User: The target is a BolA family transcriptional regulator from unclassified Candidatus Pelagibacter.

Target sequence: MNINELILNIEKKLKKEIPAEKIEIRDKTYLHKGHSSHTEGKHHIFLSIKCEELKKMSRIKYTKKIYKILDFEMKNFIHSIVIKLL

Starting minibinder: NNEGGVVIIRLEDDEFKPILYIQPDPESGKLAVLVQVESKLGELYDIFFRAKNLKEVIEDLKFVLELIKEEEAQ

A model of the two together, with the target as the first chain:
């Protein structure tokens, strides 16, 4: 899956399940280039989310919620995800 | 079962206040690593990755530091 398709899938899944005011997704794989062969073909995603419902949750709860929504992508296309909650 | 497998590490840092949660992930056979960071600007970053060994944990943590520095430099 190319990065543009991955970003669109992540955005679609998150918007469907989370009442976010704002979702911004950026590919940060360029910061990890040349490190480990296990990261080849997988992406490093930066996710900015503005959502009052998530802010009411503990950090463990909202990270687990997001990971479950993106379970397929986390297994197949994402090596690391960084979440900034606005 | 996560009762015997979670390692929690709290570090004092001039730039960050990281907390690392590390536990086995039986589905992948790797270590599941969750990093909670609060920057000096008060921004909260939550990072997740799976790492096969300690070297990969170190490499991924270096990446996280670079990413947060880039984000906060605008």
């Amino acid at each position: 899956m190319n990065i543009n398709e991955l970003i669109l899938n992540i955005e679609k899944k998150l918007k469907k399940e989370i009442p976010a005011e704002k979702i911004e997704i950026r590919d940060k794989t360029y910061l990890h280039k040349g490190h480990s062969s296990h990261t080849e073909g997988k992406h490093h995603i930066f996710l900015s989310i503005k959502c009052e419902e998530l802010k009411k949750m503990s950090r463990i709860k909202y990270t687990k919620k997001i990971y479950k929504i993106l379970d397929f992508e986390m297994k197949n296309f994402i090596h690391s995800i960084v979440i900034k909650l606005l | 079962n996560n009762e015997g497998g979670v390692v929690i590490i709290r570090l004092e840092d001039d730039e960050f206040k990281p907390i690392l949660y590390i536990q086995p992930d039986p589905e992948s056979g790797k270590l599941a690593v969750l990093v909670q960071v609060e920057s000096k600007l008060g921004e909260l970053y939550d990072i997740f990755f799976r790492a096969k060994n300690l070297k990969e944990v170190i490499e991924d943590l270096k990446f996280v530091l670079e990413l947060i520095k880039e984000e906060e430099a605008q």

All structures and binding effects discussed here are computed predictions, not measurements.

Is L44E/D60E in the binder bad news for binding?

Expert: Yes, it is predicted to be very bad news. In the starting design, our template, L44 rests against target R59, while D60 hydrogen-bonds to target H32 and H79. The variant has no reliable pose, so contacts cannot show which change is responsible.

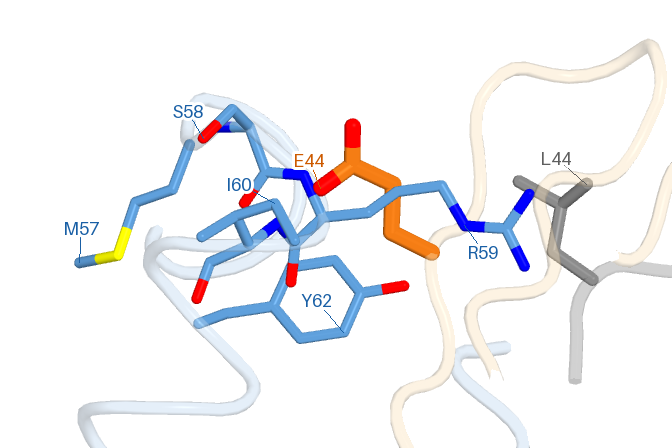
L44E overlaid on the earlier pose near target R59, with the old side chain gray, the new one orange and target residues blue. Only one of the repeated predictions is pictured each time, with dashes for its possible hydrogen bonds; a bond that most other predictions lack is treated as absent in the text.

User: Does D60Y/E71V bind more tightly or more loosely than the template?

Expert: Far more loosely, by prediction. It replaces both the aspartate beside the target's histidines and the glutamate that pairs with target R26 and K84. Either loss could matter, and no dependable pose emerges.

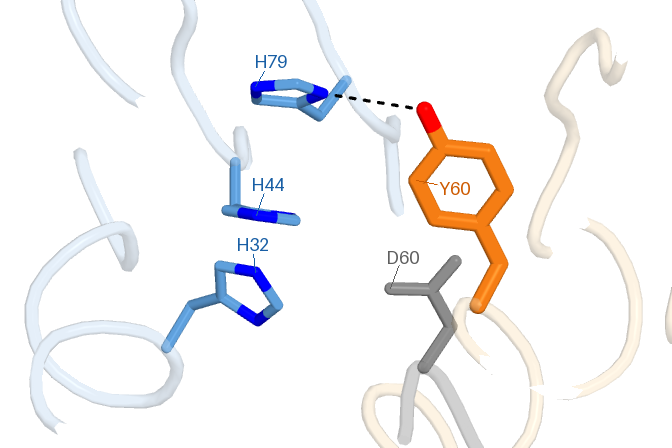
D60Y beside target H32, H44 and H79.

User: Does L44D/E70D improve or worsen binding?

Expert: It improves predicted binding and becomes the template. Binder D44 keeps leucine's contact with target R59 and adds a salt bridge, a plausible source of the gain, though neither change is tested alone. The shorter binder D70 retains the salt bridge to target K28 and the hydrogen bond to Y30.

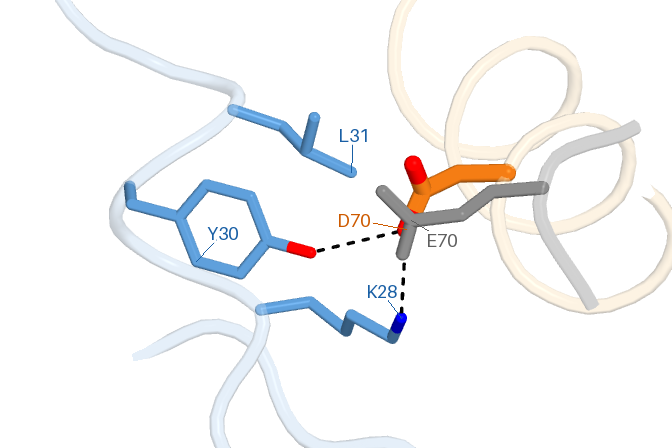
E70D with target K28, Y30 and L31.

User: How does Y21H/L34P look for binding?

Expert: Unremarkable: modelled binding is about the same, and the template stays. Binder Y21 and L34 touch target I60 and T63 respectively, and neither replacement holds a steady contact. Those contacts may be dispensable, or offset by new ones from binder D46 and R50.

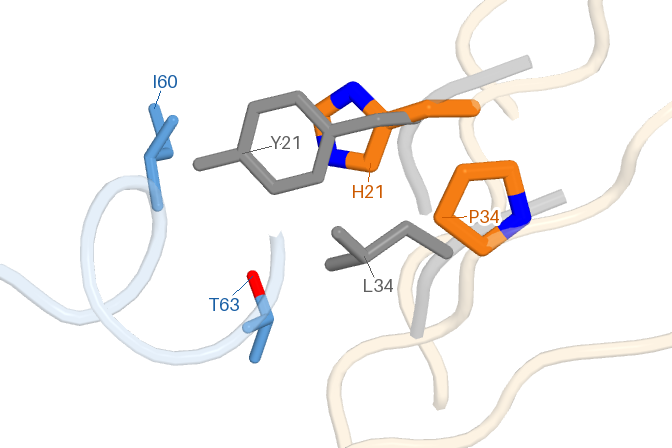
Y21H and L34P near target I60 and T63.

User: Is L34N/L67I harmful or helpful to the complex?

Expert: Helpful, the prediction says, so both changes join the template. Binder position 34 leaves target T63 and only grazes Y67. Binder I67 keeps target K28, F46 and V82 but loses L31. Isoleucine may fit that largely nonpolar patch better, but the contacts do not clearly explain the gain.

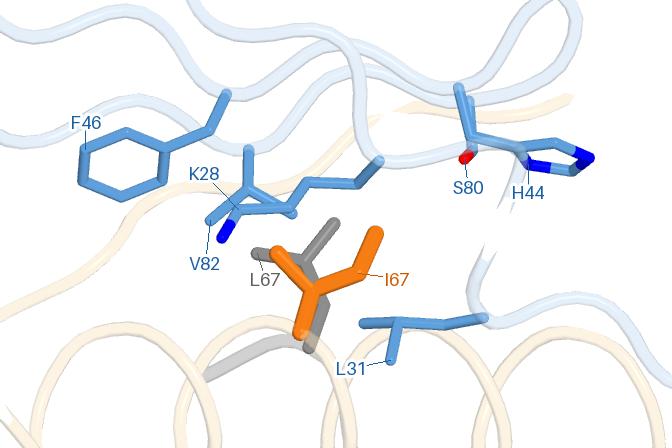
L67I among target K28, L31, F46 and V82.

User: Is D46T/I47L bad news?

Expert: Yes, predicted binding falls sharply. Binder T46 keeps the backbone pairing with target I83 but loses aspartate's salt bridge to R59 and hydrogen bond to Y62. Binder position 47 touches target V82 either way, so the lost polar contacts are the likelier cause.

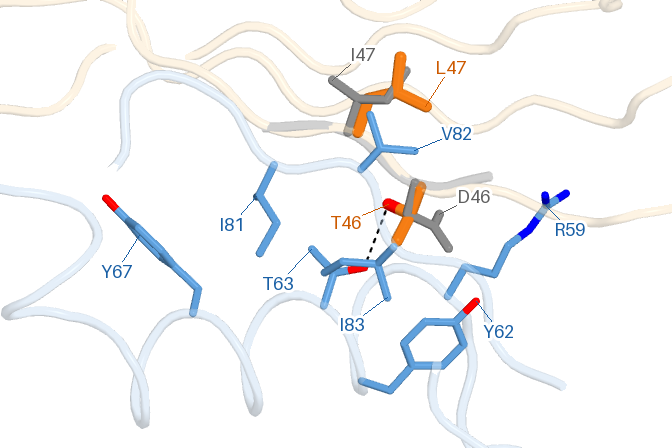
D46T and I47L with target R59, Y62, V82 and I83.

User: Is binding tighter or looser with E43I/I68S?

Expert: Much looser, as modelled. Binder I43 still lies against target K84 but cannot form glutamate's salt bridge, and the small, polar S68 scarcely reaches target V82, where isoleucine packs. Binder D70 also loses its hydrogen bond to target Y30.

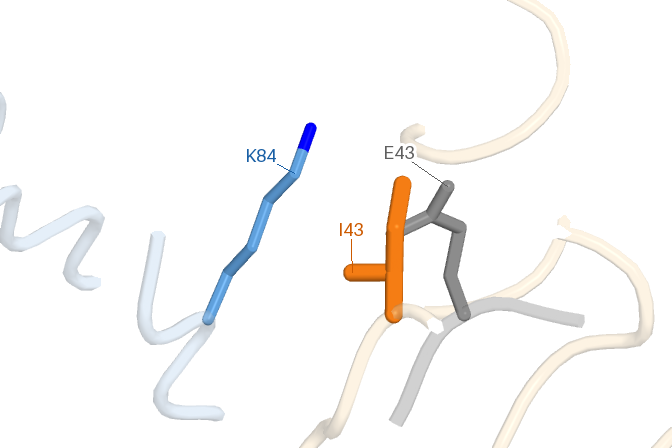
E43I next to target K84.

User: Does D60S/I67L improve or worsen the hold on the target?

Expert: It worsens predicted binding greatly and leaves no trustworthy pose. In the template, D60 hydrogen-bonds to target H79 and I67 sits against target K28, F46 and V82. Since earlier templates accommodate L67, suspicion falls on D60S.

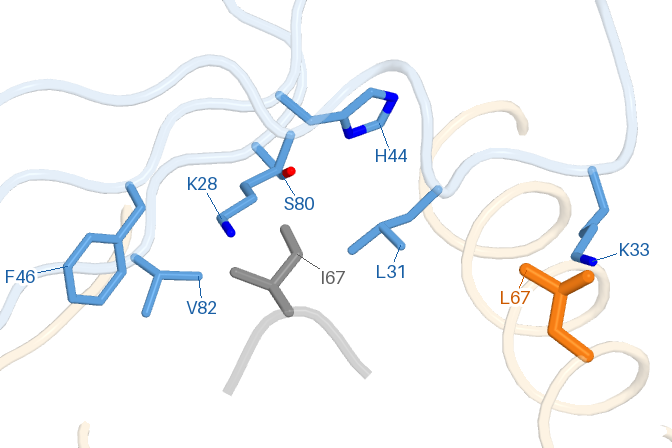
I67L overlaid on the earlier pose, near target K28, F46 and V82.

User: How does F49Q/F63V look?

Expert: Very poor; computed binding deteriorates greatly. Binder Q49 preserves the contact with target S80. Binder F63 spans target L31, H32 and H44, whereas valine meets H32 and H35, suggesting that a small side chain cannot replace the ring's broad surface.

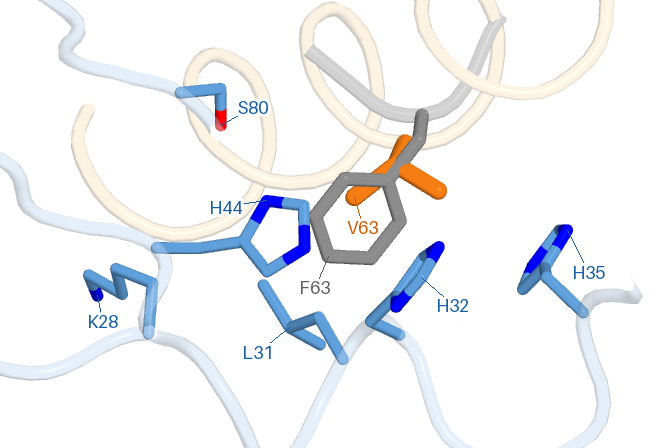
F63V with target L31, H32, H35 and H44.

User: Does I47F/F63V help or harm the complex?

Expert: It is predicted to harm it severely. Binder F47 touches target V82 as isoleucine does, while V63 contacts target H35 and H44 and loses L31 and H32. Two large losses now share F63V, which implicates it without isolating it.

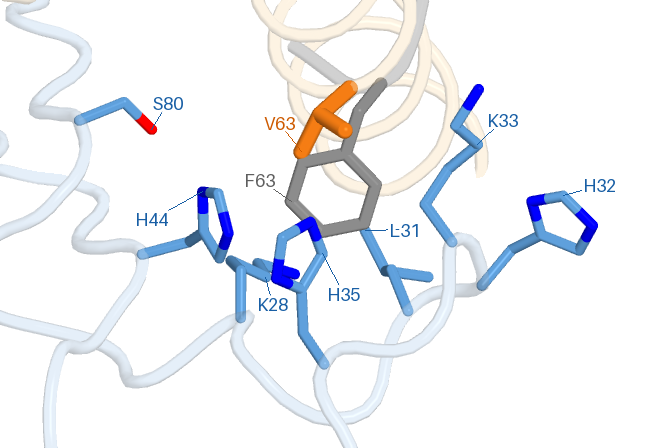
F63V amid target L31, H32, K33, H35 and H44.

User: Is E43S/I68L bad news for the binder?

Expert: Yes, weaker binding is expected. Binder S43 gives up the salt bridge to target K84, and L68 only brushes target V82. Binder V64 also loses target V82, and binder I67 loses target F46, so side-chain shape may matter along this helix as well as hydrophobicity.

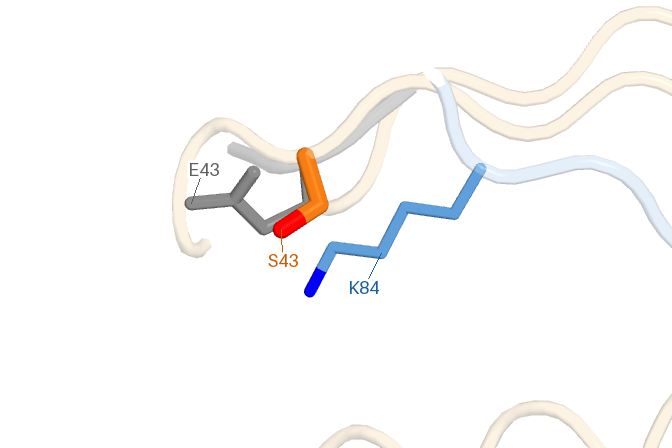
E43S beside target K84.

User: Does E43K/D44Y hold the target more tightly or more loosely?

Expert: More loosely, according to the prediction. Binder K43 has no lasting contact with the like-charged target K84, and Y44 lies against target R59 without aspartate's charge pairing. Losing both salt bridges probably explains the decline.

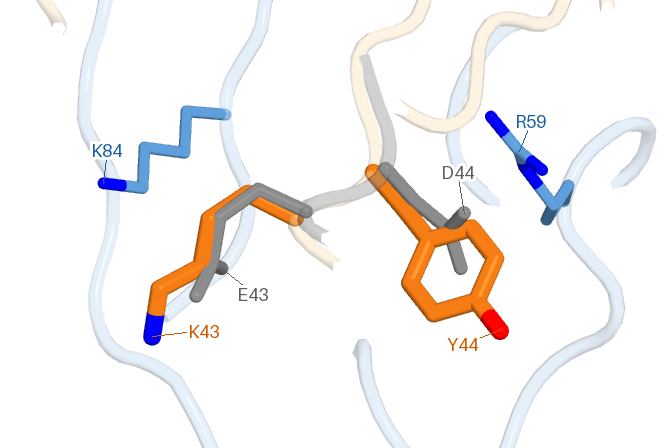
E43K and D44Y with target K84 and R59.

User: Does Y45V/F48L improve or worsen things?

Expert: It greatly worsens predicted binding. Both positions keep their backbone hydrogen bonds, but binder V45 no longer reaches target F46, and binder L48 loses target M74 while picking up T63, I81 and I83. The new contacts apparently cannot make up for the reach of one or both aromatic rings.

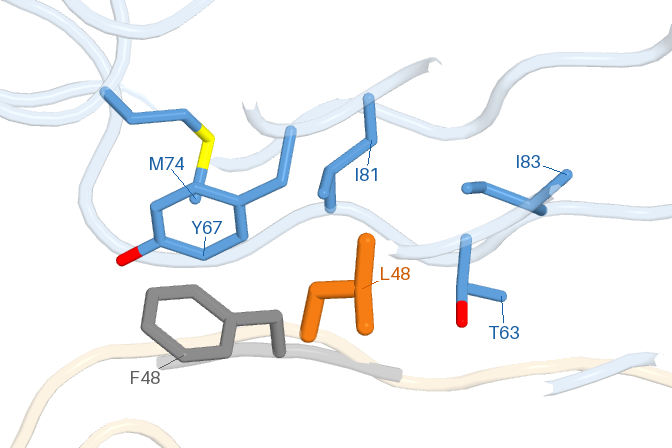
F48L among target T63, Y67, M74, I81 and I83.

User: What is the outlook for Q36E/I67E?

Expert: Unremarkable, with predicted binding little changed, so the template stays. Binder E36 touches target R59 as glutamine does. Binder E67 keeps target K28 but loses F46 and V82. Attraction to that lysine might compensate, although no salt bridge appears.

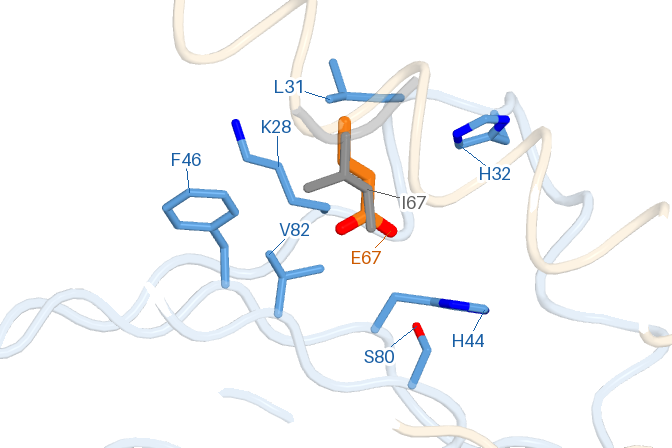
I67E near target K28, F46 and V82.

User: Is E43W/D44E harmful or helpful?

Expert: Neither; it is modelled as roughly neutral and is not carried forward. Binder W43 loses the salt bridge but lies against target K84 and L86, perhaps trading charge pairing for surface contact. Binder E44 keeps the bridge to target R59, which points to D60E as the likelier problem in L44E/D60E.

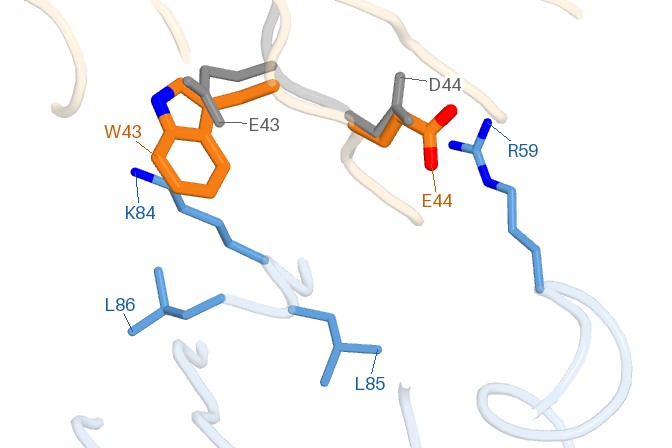
E43W and D44E with target R59, K84 and L86.

User: Is Q36R/D60L bad news for binding?

Expert: Yes, the predicted loss is large. Binder R36 loses glutamine's contact with target R59, possibly through charge repulsion. The nonpolar binder L60 cannot reproduce aspartate's hydrogen bond to target H79 and finds no stable partner.

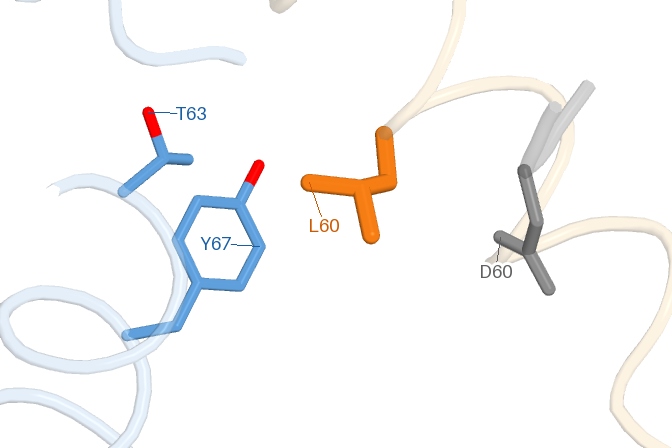
D60L with target T63 and Y67, the old binder overlaid on the new pose.

User: Does V37L/D60Y bind more tightly or more loosely?

Expert: Much more loosely by prediction, and it has no convincing pose. In the template, V37 hardly meets target R59, while D60 bonds to target H79. Every variant replacing D60 fares badly, suggesting that its short acidic side chain matters, though each carries a second change.

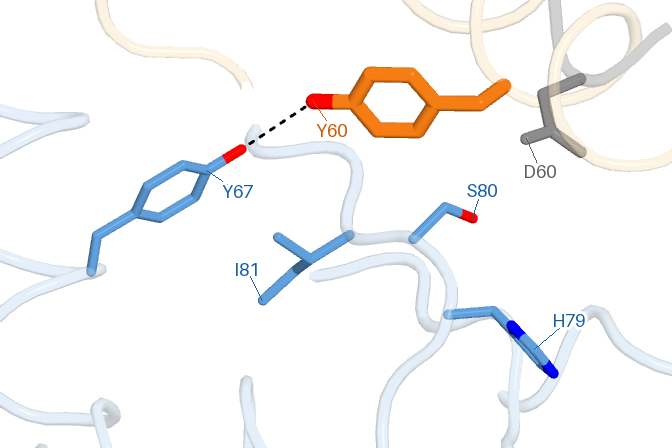
D60Y near target Y67, H79, S80 and I81.

User: Does D46W/D70M strengthen or weaken binding?

Expert: Computed binding weakens greatly. Binder W46 gains a hydrogen bond to target Y67 but forfeits the R59 salt bridge and Y62 hydrogen bond. Binder M70 keeps only target L31, losing K28 and Y30. Packing seems a poor substitute for these carboxylate contacts.

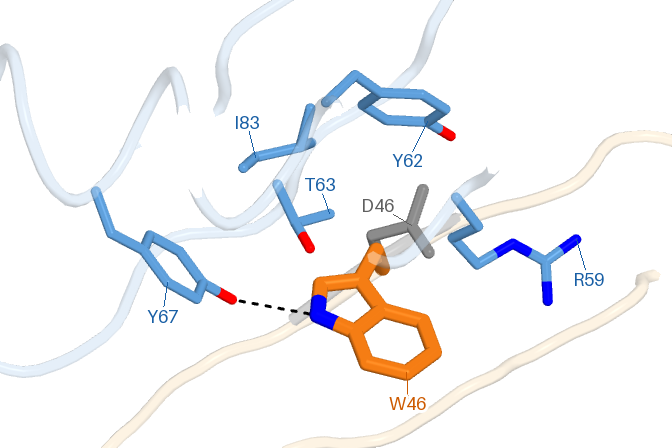
D46W with target R59, Y62, T63 and Y67.

User: How does R50P/D70E look for binding?

Expert: Very poor: predicted binding drops steeply, and no pose is reliable. Binder R50 hydrogen-bonds to the backbone of target M74; proline lacks that donor and may distort the strand. D70E restores a glutamate that engages target K28 and Y30 in the starting design, making R50P the stronger suspect.

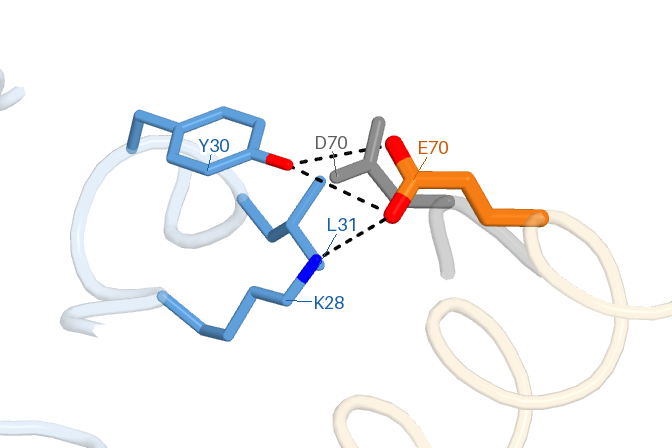
D70E beside target K28, Y30 and L31.

User: Which design is best overall?

Expert: The template carrying L34N/L44D/L67I/E70D, which has a confidently modelled interface and is predicted to bind far better than the start.

Final sequence: NNEGGVVIIRLEDDEFKPILYIQPDPESGKLAVNVQVESKLGEDYDIFFRAKNLKEVIEDLKFVLEIIKDEEAQ

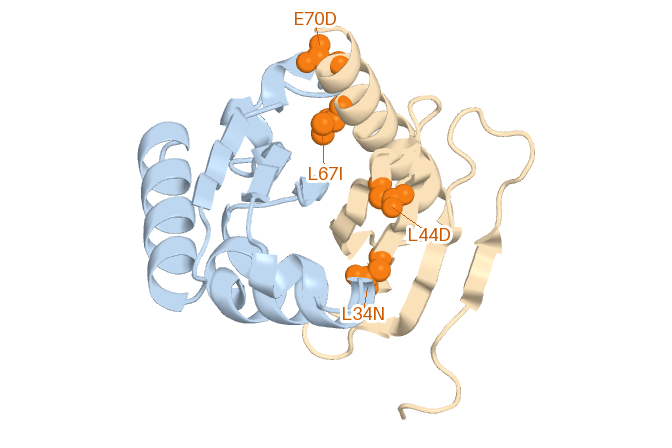
The final complex, with the target pale blue, the binder pale orange and the side chains changed from the start as orange spheres.

User: What does this target want from a binder?

Expert: The predictions favor a binder strand whose backbone pairs with target I81 and I83, with acidic side chains toward one end: D46 for target R59 and Y62, aspartate or glutamate at 44 for target R59, and E43 for target K84, although tryptophan appears tolerated there. The same strand carries aromatic Y45, against target F46, and F48, against target Y67 and M74.

On the binder helix, they favor D60 at target H79, the F63 ring across target L31, H32 and H44, and I68 on target V82, with acidic residues at binder 70 and 71 facing target K28 and R26. Binder positions 21, 34 and 67 seem more forgiving.

Since the changes come in pairs, single-position advice is an inference. The predictions argue against replacing the binder's D46 or D60, shrinking its interface aromatics at 45, 48 and 63, placing positive charges opposite target R59 or K84, and putting proline at binder position 50.